Researcher: What surface of the target does the binder cover?

Modeller: A patch of helix, strand and loop, with exposed hydrophobic side chains beside positively charged ones, on a response regulator receiver sensor signal transduction histidine kinase from Oscillatoriales. All structures and binding outcomes here are computed, not measured.

Researcher: The target sequence is: MNQDIISSHSNLLIVDDEPDNIRVLSALLNQQGYYVRKAINAPMAMIAIESLKPDVILLDIRMPGVNGYELCRQLKSNLETHEIPIIFISALNQIEDIMQAFSAGGVDYITKPFKVDEVLARVKNQLTICNLKKKLMEQNQQLLQQN

The starting 75-residue minibinder is: MKRLVKEVVKLLRELAEENPKDSEQLRMIAAGVDYQEDPLKTKEKLIKEVKKYWDFFDLEEGEDYNKVIDLIENA

A model of the two together, with the target as the first chain:
């Protein structure tokens, strides 16, 4: 049986202007078996997304130029990318930053410094939702073709 | 300097087409170099920027890297 429809590997994109943050997250997430890509600004992120749509984006809020909120709004306004779950990363745990993250369309939020268990749990949660949506879509298509 | 940046971006995109192994990363580097003009940018700053991106993507400083650096230095 061909299992190309059911992914056993998920691809993640980390967008953060600080290379050390990306190295930490990449090492952690690679150890889980995820395919991890990285970008340090919005233009690099857009190239990565166009090359291969990620299953989840980890997006730092504070970046020079186009910041994380602006990039998230751009992705959510595009029909080809608006479904990609975005988990924001912030150095500050202020209520205003959290509210802005969800208002921009983020689905979750991680604070720095990174707590391993928190990062893994939040990423796994969004990937689980993504995989369930894919399975439901496949089952609906199979039912339509049978009938 | 604006012209030099455009020539570096063009070279990086050409190298990306020629090198399937590193194509995504080279296109991303081209996007980064093209991003946001800096009127104070010098050849030295541009070289440092290219090296920063090469190191970030864990790319080898081989033939492609040398072509880009040579373009900047000889401009």
């Amino acid at each position: 049986m061909n299992q190309d429809i059911i992914s056993s590997h998920s691809n993640l994109l980390i967008v953060d202007d600080e290379p050390d943050n990306i190295r930490v997250l990449s090492a952690l997430l690679n150890q889980q078996g995820y395919y991890v890509r990285k970008a340090i600004n919005a233009p690099m992120a857009m190239i990565a997304i166009e090359s291969l749509k990620p299953d989840v984006i980890l997006l730092d809020i504070r970046m020079p130029g186009v910041n994380g909120y602006e990039l998230c709004r751009q992705l959510k306004s595009n029909l080809e990318t608006h479904e990609i779950p975005i988990i924001f990363i912030s150095a500050l745990n202020q209520i205003e930053d959290i509210m802005q993250a969800f208002s921009a369309g983020g689905v979750d939020y991680i604070t720095k410094p990174f707590k391993v268990d928190e990062v893994l749990a939040r990423v796994k949660n969004q990937l689980t939702i993504c995989n369930l949506k894919k399975k439901l879509m496949e089952q609906n298509q199979q039912l339509l073709q049978q009938n | 300097m604006k012209r030099l940046v455009k020539e570096v971006v063009k070279l990086l995109r050409e190298l990306a087409e020629e090198n399937p192994k590193d194509s995504e990363q080279l296109r991303m580097i081209a996007a980064g170099v093209d991003y946001q003009e800096d009127p104070l940018k010098t050849k030295e700053k541009l070289i440092k920027e290219v090296k920063k991106y090469w190191d970030f993507f864990d790319l080898e400083e081989g033939e492609d890297y040398n072509k880009v650096i040579d373009l900047i230095e000889n401009a």

What does M28→F do in the binder's second helix?

Modeller: Predicted binding is greatly reduced. M28 rests against target M44, I47 and A48, and with phenylalanine no reliable complex emerges. The rigid ring probably crowds a space that suits a flexible chain.

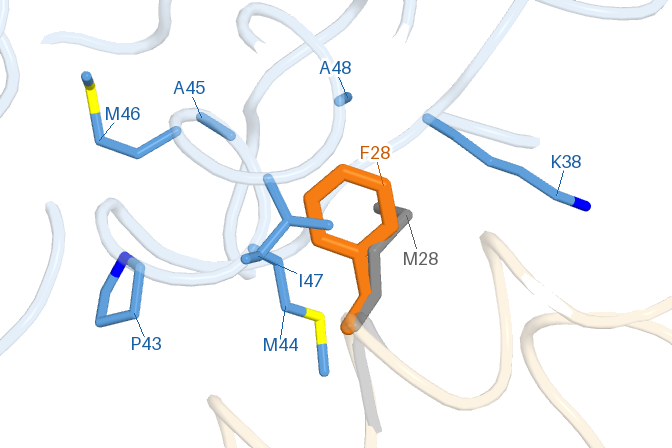
M28→F overlaid on the earlier pose near target M44, I47 and A48, with the old side chain gray, the new orange and target residues blue. Only one of the repeated predictions is pictured each time, with dashes for its possible hydrogen bonds; the text goes by what most predictions agree on, which may be fewer bonds.

Researcher: What about M28→Q and G32→S, with F57→L in the third helix?

Modeller: This design is predicted to bind more tightly and becomes the running best. Q28 still touches target M44 and I47, and adds hydrogen bonds to the target backbone at K38 and M44. Where glycine made little contact, S32 hydrogen-bonds to target N41 and meets M44. L57 keeps target M44 but loses K38. The new hydrogen bonds plausibly help, though no substitution is isolated.

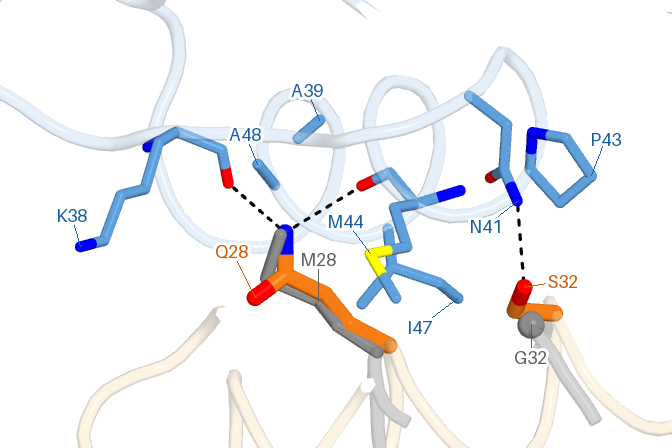
M28→Q and G32→S beside target K38, N41, M44 and I47.

Researcher: Building on that, D70→S in the fourth helix?

Modeller: Predicted binding is essentially unchanged, so D70 stays. Neither side chain makes lasting contact with the target.

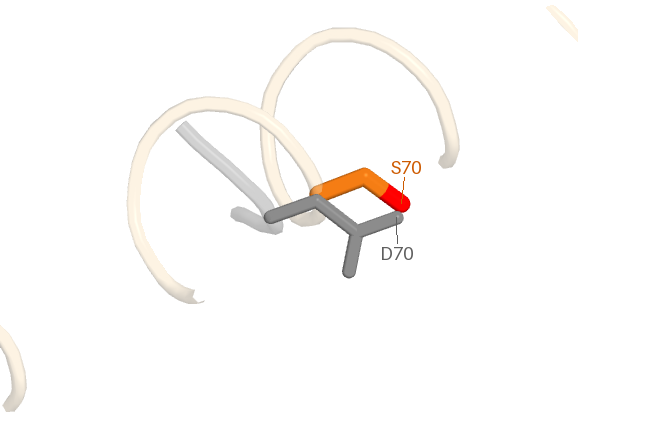
D70→S, with no target residue near enough to draw.

Researcher: And reverting two positions, Q28→M and S32→G?

Modeller: Predicted binding is reduced. Methionine lies against target A39, M44 and I47, but the hydrogen bonds from both positions disappear. That supports keeping Q28 and S32 as a pair, without separating their contributions.

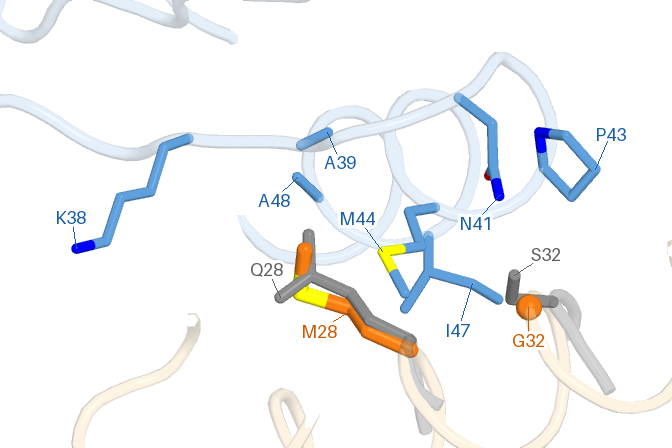
Q28→M and S32→G near target A39, N41, M44 and I47.

Researcher: How does E24→D, in the second helix, fare?

Modeller: It is predicted to bind much more weakly, with no dependable pose. E24 forms a salt bridge with target R37, hydrogen-bonds to S51 and touches A48. Aspartate keeps the charge but is one carbon shorter, so reach probably matters.

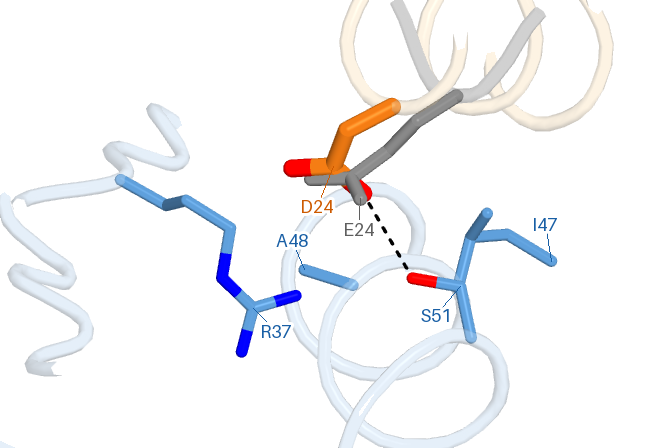
E24→D beside target R37, A48 and S51.

Researcher: What about N19→D, in a binder loop, together with Q28→M?

Modeller: Predicted binding is sharply reduced, and the binder's placement becomes uncertain. N19 has no stable target contact, while methionine cannot make Q28's side-chain hydrogen bonds. Earlier designs dock with M28, so N19→D or the combination may add to the damage.

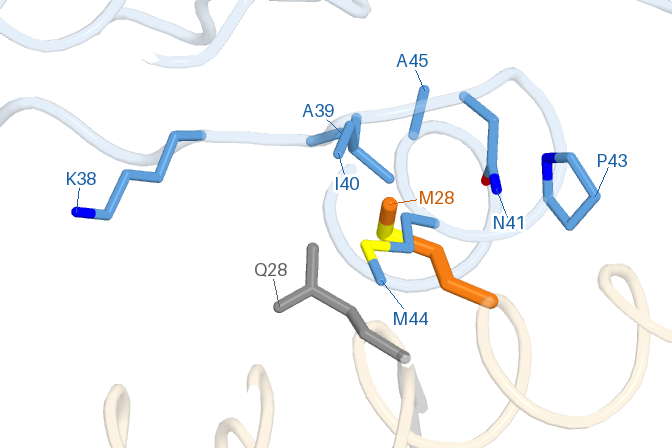
Q28→M overlaid on the earlier pose near target K38, A39 and M44.

Researcher: And S32→T with F56→R, in the third helix?

Modeller: The variant is predicted to bind more weakly. T32 preserves serine's contacts. F56 spans target I22, K38, A39, I40 and M44, with a backbone hydrogen bond to K38. Arginine instead bonds to the backbone of target D17 and touches P19 and I40. Losing the original seat is the likelier cause, though threonine may contribute.

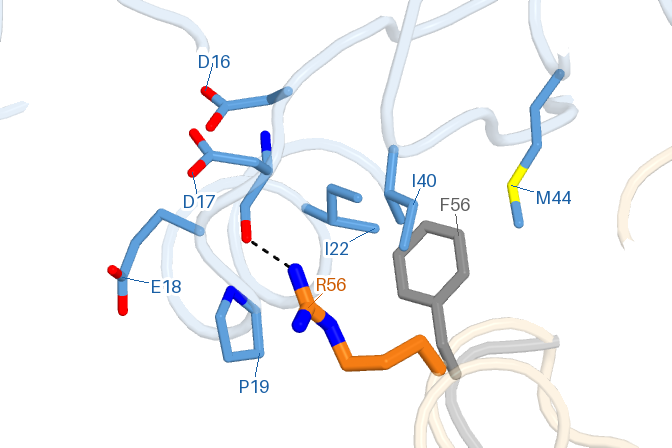
F56→R among target D17, P19, I22 and I40.

Researcher: What happens with E24→K?

Modeller: Predicted binding is greatly reduced, and no convincing complex forms. Lysine puts a positive charge where glutamate pairs with target R37, presumably turning attraction into repulsion.

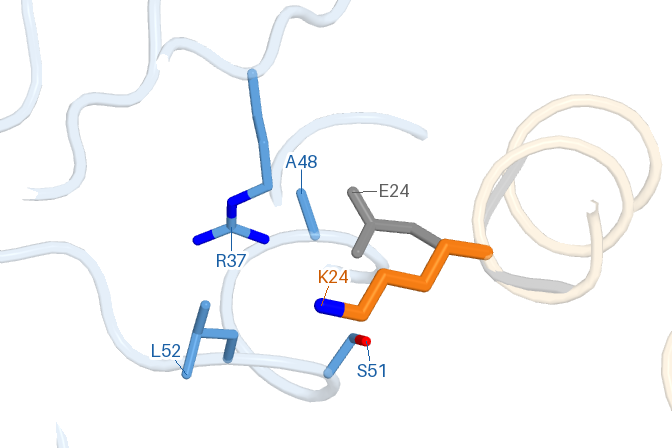
E24→K overlaid on the earlier pose near target R37 and S51.

Researcher: How about R27→W in the second helix and Y53→V in the third?

Modeller: This step leaves predicted binding about the same, and neither is kept. Tryptophan touches target I47 as arginine does. Valine retains tyrosine's contact with target M44 but loses I40. Both positions seem tolerant, unless opposing effects cancel.

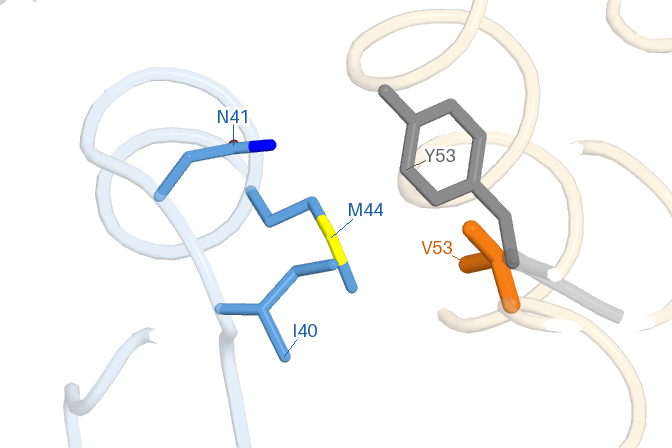
Y53→V beside target I40, N41 and M44.

Researcher: And E18→A, in the binder's first helix, with Y53→L?

Modeller: Predicted binding is improved, making this the running best. Leucine, like tyrosine, reaches both target I40 and M44, and binder Y35 regains contact with target N41. Binder position 18 stays off the interface. Leucine may fit the hydrophobic patch more neatly, or alanine may steady its helix; the credit cannot be divided.

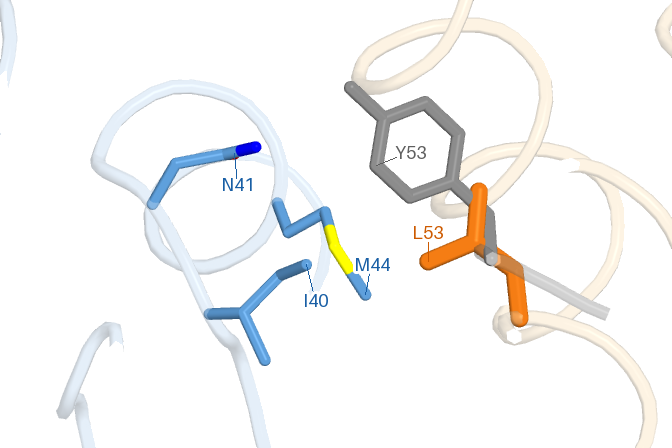
Y53→L beside target I40, N41 and M44.

Researcher: From there, what does Q28→R do?

Modeller: It is predicted to bind far more weakly. Arginine keeps the hydrogen bond to the target backbone at K38 but loses the one at M44, and binder S32 and L53 both lose touch with target M44. The longer, charged side chain may push its neighbours out of place.

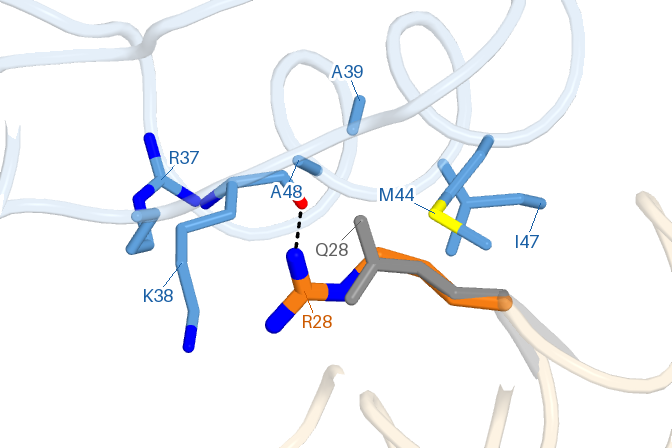
Q28→R among target K38, M44 and I47.

Researcher: What about Q28→A, K52→M and L57→R together?

Modeller: Predicted binding is strongly reduced, with no reliable docking. Alanine cannot supply Q28's hydrogen bonds, and arginine brings charge where L57 meets target M44. Either could hurt. Binder K52, in the third helix, has no lasting contact, and its share is unknown.

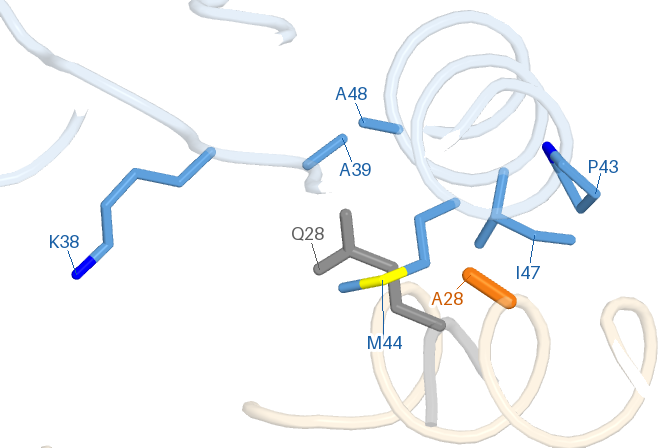
Q28→A overlaid on the earlier pose near target K38, M44 and I47.

Researcher: And E24→S, L53→Q and F56→L?

Modeller: The combination is predicted to bind much more weakly and has no settled pose. Serine gives up the salt bridge to target R37, glutamine puts a polar group by target I40 and M44, and leucine replaces a broadly contacting ring. Earlier results at binder position 24 make serine a suspect, but this step isolates nothing.

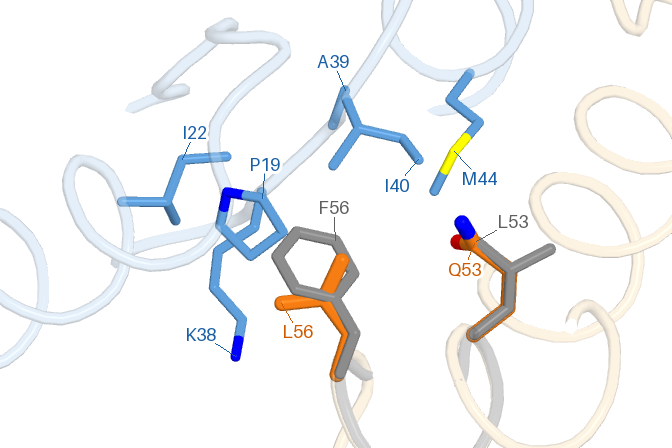
F56→L and L53→Q overlaid on the earlier pose near target I22, K38, I40 and M44.

Researcher: What does F56→L do alone?

Modeller: It is predicted to bind more tightly and joins the running best. Leucine keeps target I22, K38 and the backbone hydrogen bond, while giving up A39, I40 and M44. Binder L57 now also touches target K38. A smaller hydrophobic side chain may let this helix end settle better. The previous step's loss therefore probably comes from its other substitutions.

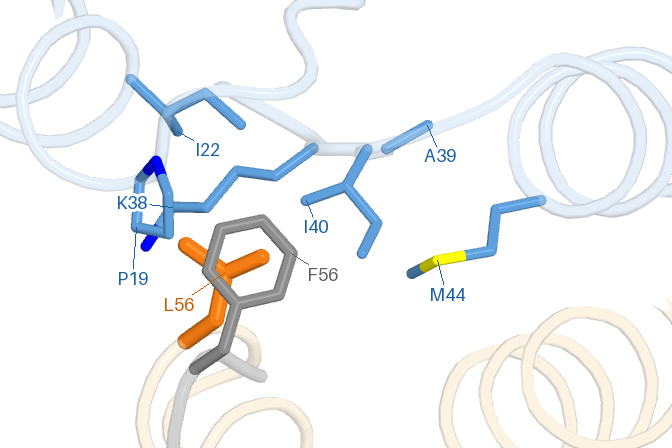
F56→L among target I22, K38, A39, I40 and M44.

Researcher: How about binder I47→A in the third helix, E60→P in a loop and E73→R in the fourth helix?

Modeller: Predicted binding is greatly reduced, and the binder shifts on the target. None of these positions holds a target contact before or after, so direct contacts don't explain it. Lost internal packing or a loop constrained by proline might alter the fold.

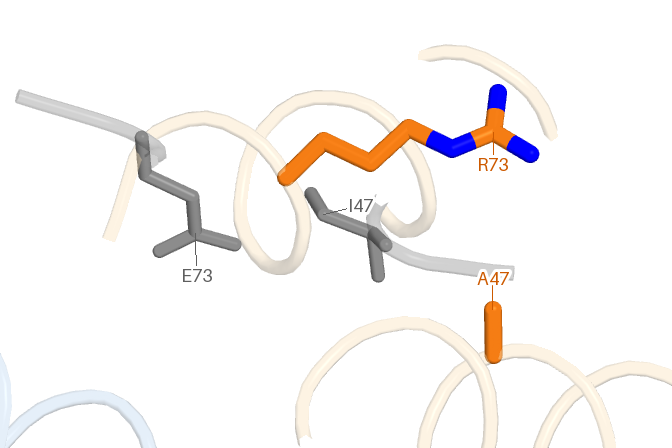
Binder I47→A and E73→R, with the old binder overlaid on the new pose and no target residue near enough to draw.

Researcher: And L15→E in the first helix?

Modeller: That design is predicted to bind far more weakly, without a trustworthy pose. L15 makes no consistent target contact. It may belong to the binder's core, where a charge would disturb the helices that present the interface.

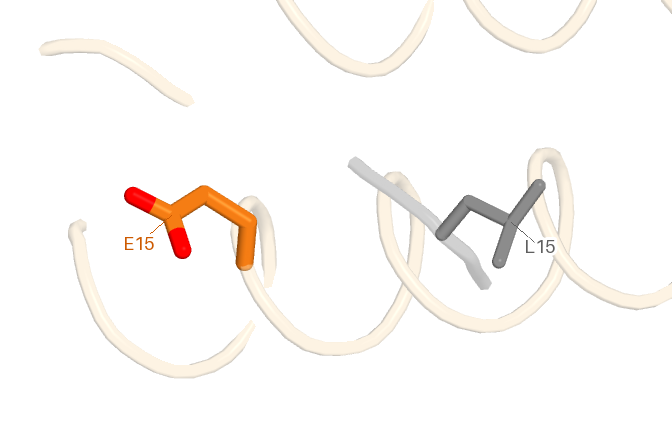
L15→E overlaid on the earlier pose, with no target residue within drawing range.

Researcher: What about R3→K, Y35→E and K43→P, in the first, second and third helices?

Modeller: Predicted binding is roughly unchanged, so the running best stands. Y35 touches target N41 and P43 and hydrogen-bonds to the backbone of V66; glutamate keeps only the P43 contact. Binder positions 3 and 43 stay off the interface. Tyrosine's hydrogen bond appears dispensable in this combination.

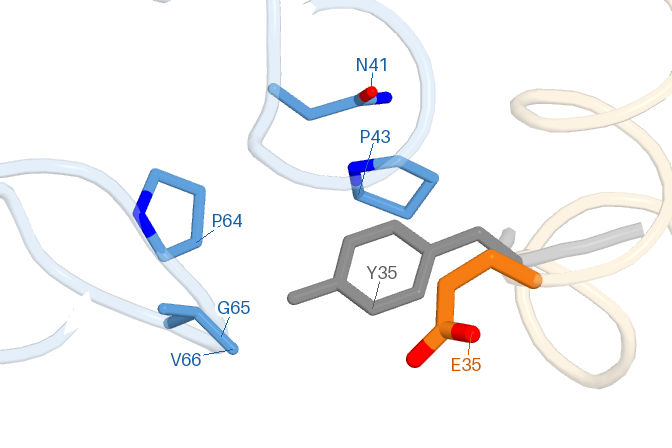
Y35→E near target N41, P43 and V66.

Researcher: And Y35→M with L57→I?

Modeller: Here predicted binding is much reduced. Methionine keeps target N41 and P43 but loses the V66 hydrogen bond. Isoleucine only grazes target K38 and M44, which leucine sits against. Since the previous step tolerates losing that bond, I suspect isoleucine's branching close to the backbone, though the two are not separated.

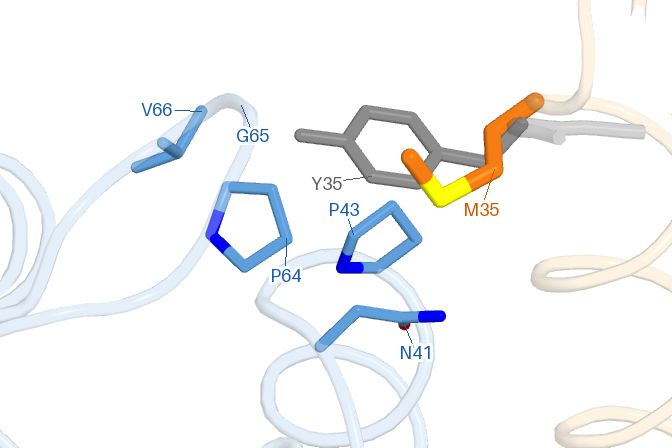
Y35→M near target N41, P43 and V66.

Researcher: What comes of E24→S, L53→F and L56→G?

Modeller: The variant is predicted to bind much more weakly and cannot be placed with confidence. Serine cannot form the salt bridge to target R37, phenylalanine adds bulk by target I40 and M44, and glycine has no side chain to cover target I22. Any of these could contribute.

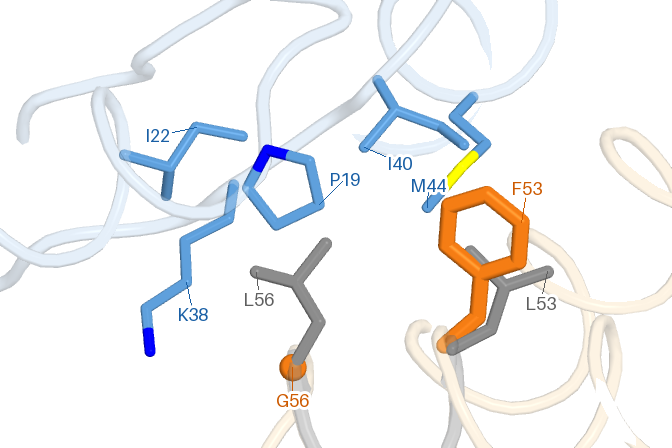
L56→G and L53→F overlaid on the earlier pose near target I22, K38, I40 and M44.

Researcher: Which design is best overall?

Modeller: The one carrying E18→A, M28→Q, G32→S, Y53→L, F56→L and F57→L. It is predicted to bind far more tightly than the start, with a confidently modelled interface.

Its sequence is: MKRLVKEVVKLLRELAEANPKDSEQLRQIAASVDYQEDPLKTKEKLIKEVKKLWDLLDLEEGEDYNKVIDLIENA

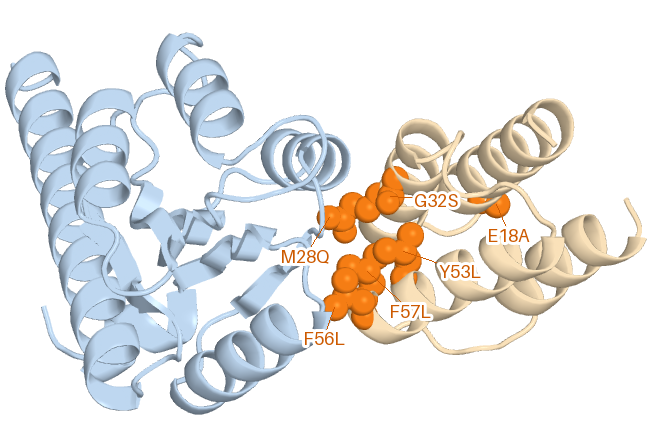
The whole final complex, with the target pale blue, the binder pale orange and side chains that differ from the start as orange spheres.

Researcher: So what does this target want from a binder?

Modeller: The predictions favor two helices gathered around target M44. On the binder's second helix, they favor polar side chains of the appropriate length: glutamate at 24 to reach target R37 and S51, glutamine at 28 to bond with the target backbone, and, alongside it, serine at 32 for target N41. On the third, they favor leucines at 53, 56 and 57 against target I22, K38, I40 and M44, although only L56 is shown to help on its own.

Binder D58 adds a salt bridge to target K38 and binder A31 touches target P43, but neither is varied. Binder positions 27 and 35 look more permissive. The predictions disfavor shortening or reversing the charge of E24, and phenylalanine or arginine at 28. Combined substitutions also cast doubt on polar or charged replacements for the three leucines, glycine at 56 and isoleucine at 57. Away from the interface, they favor preserving hydrophobic residues such as binder L15, which probably hold the fold together.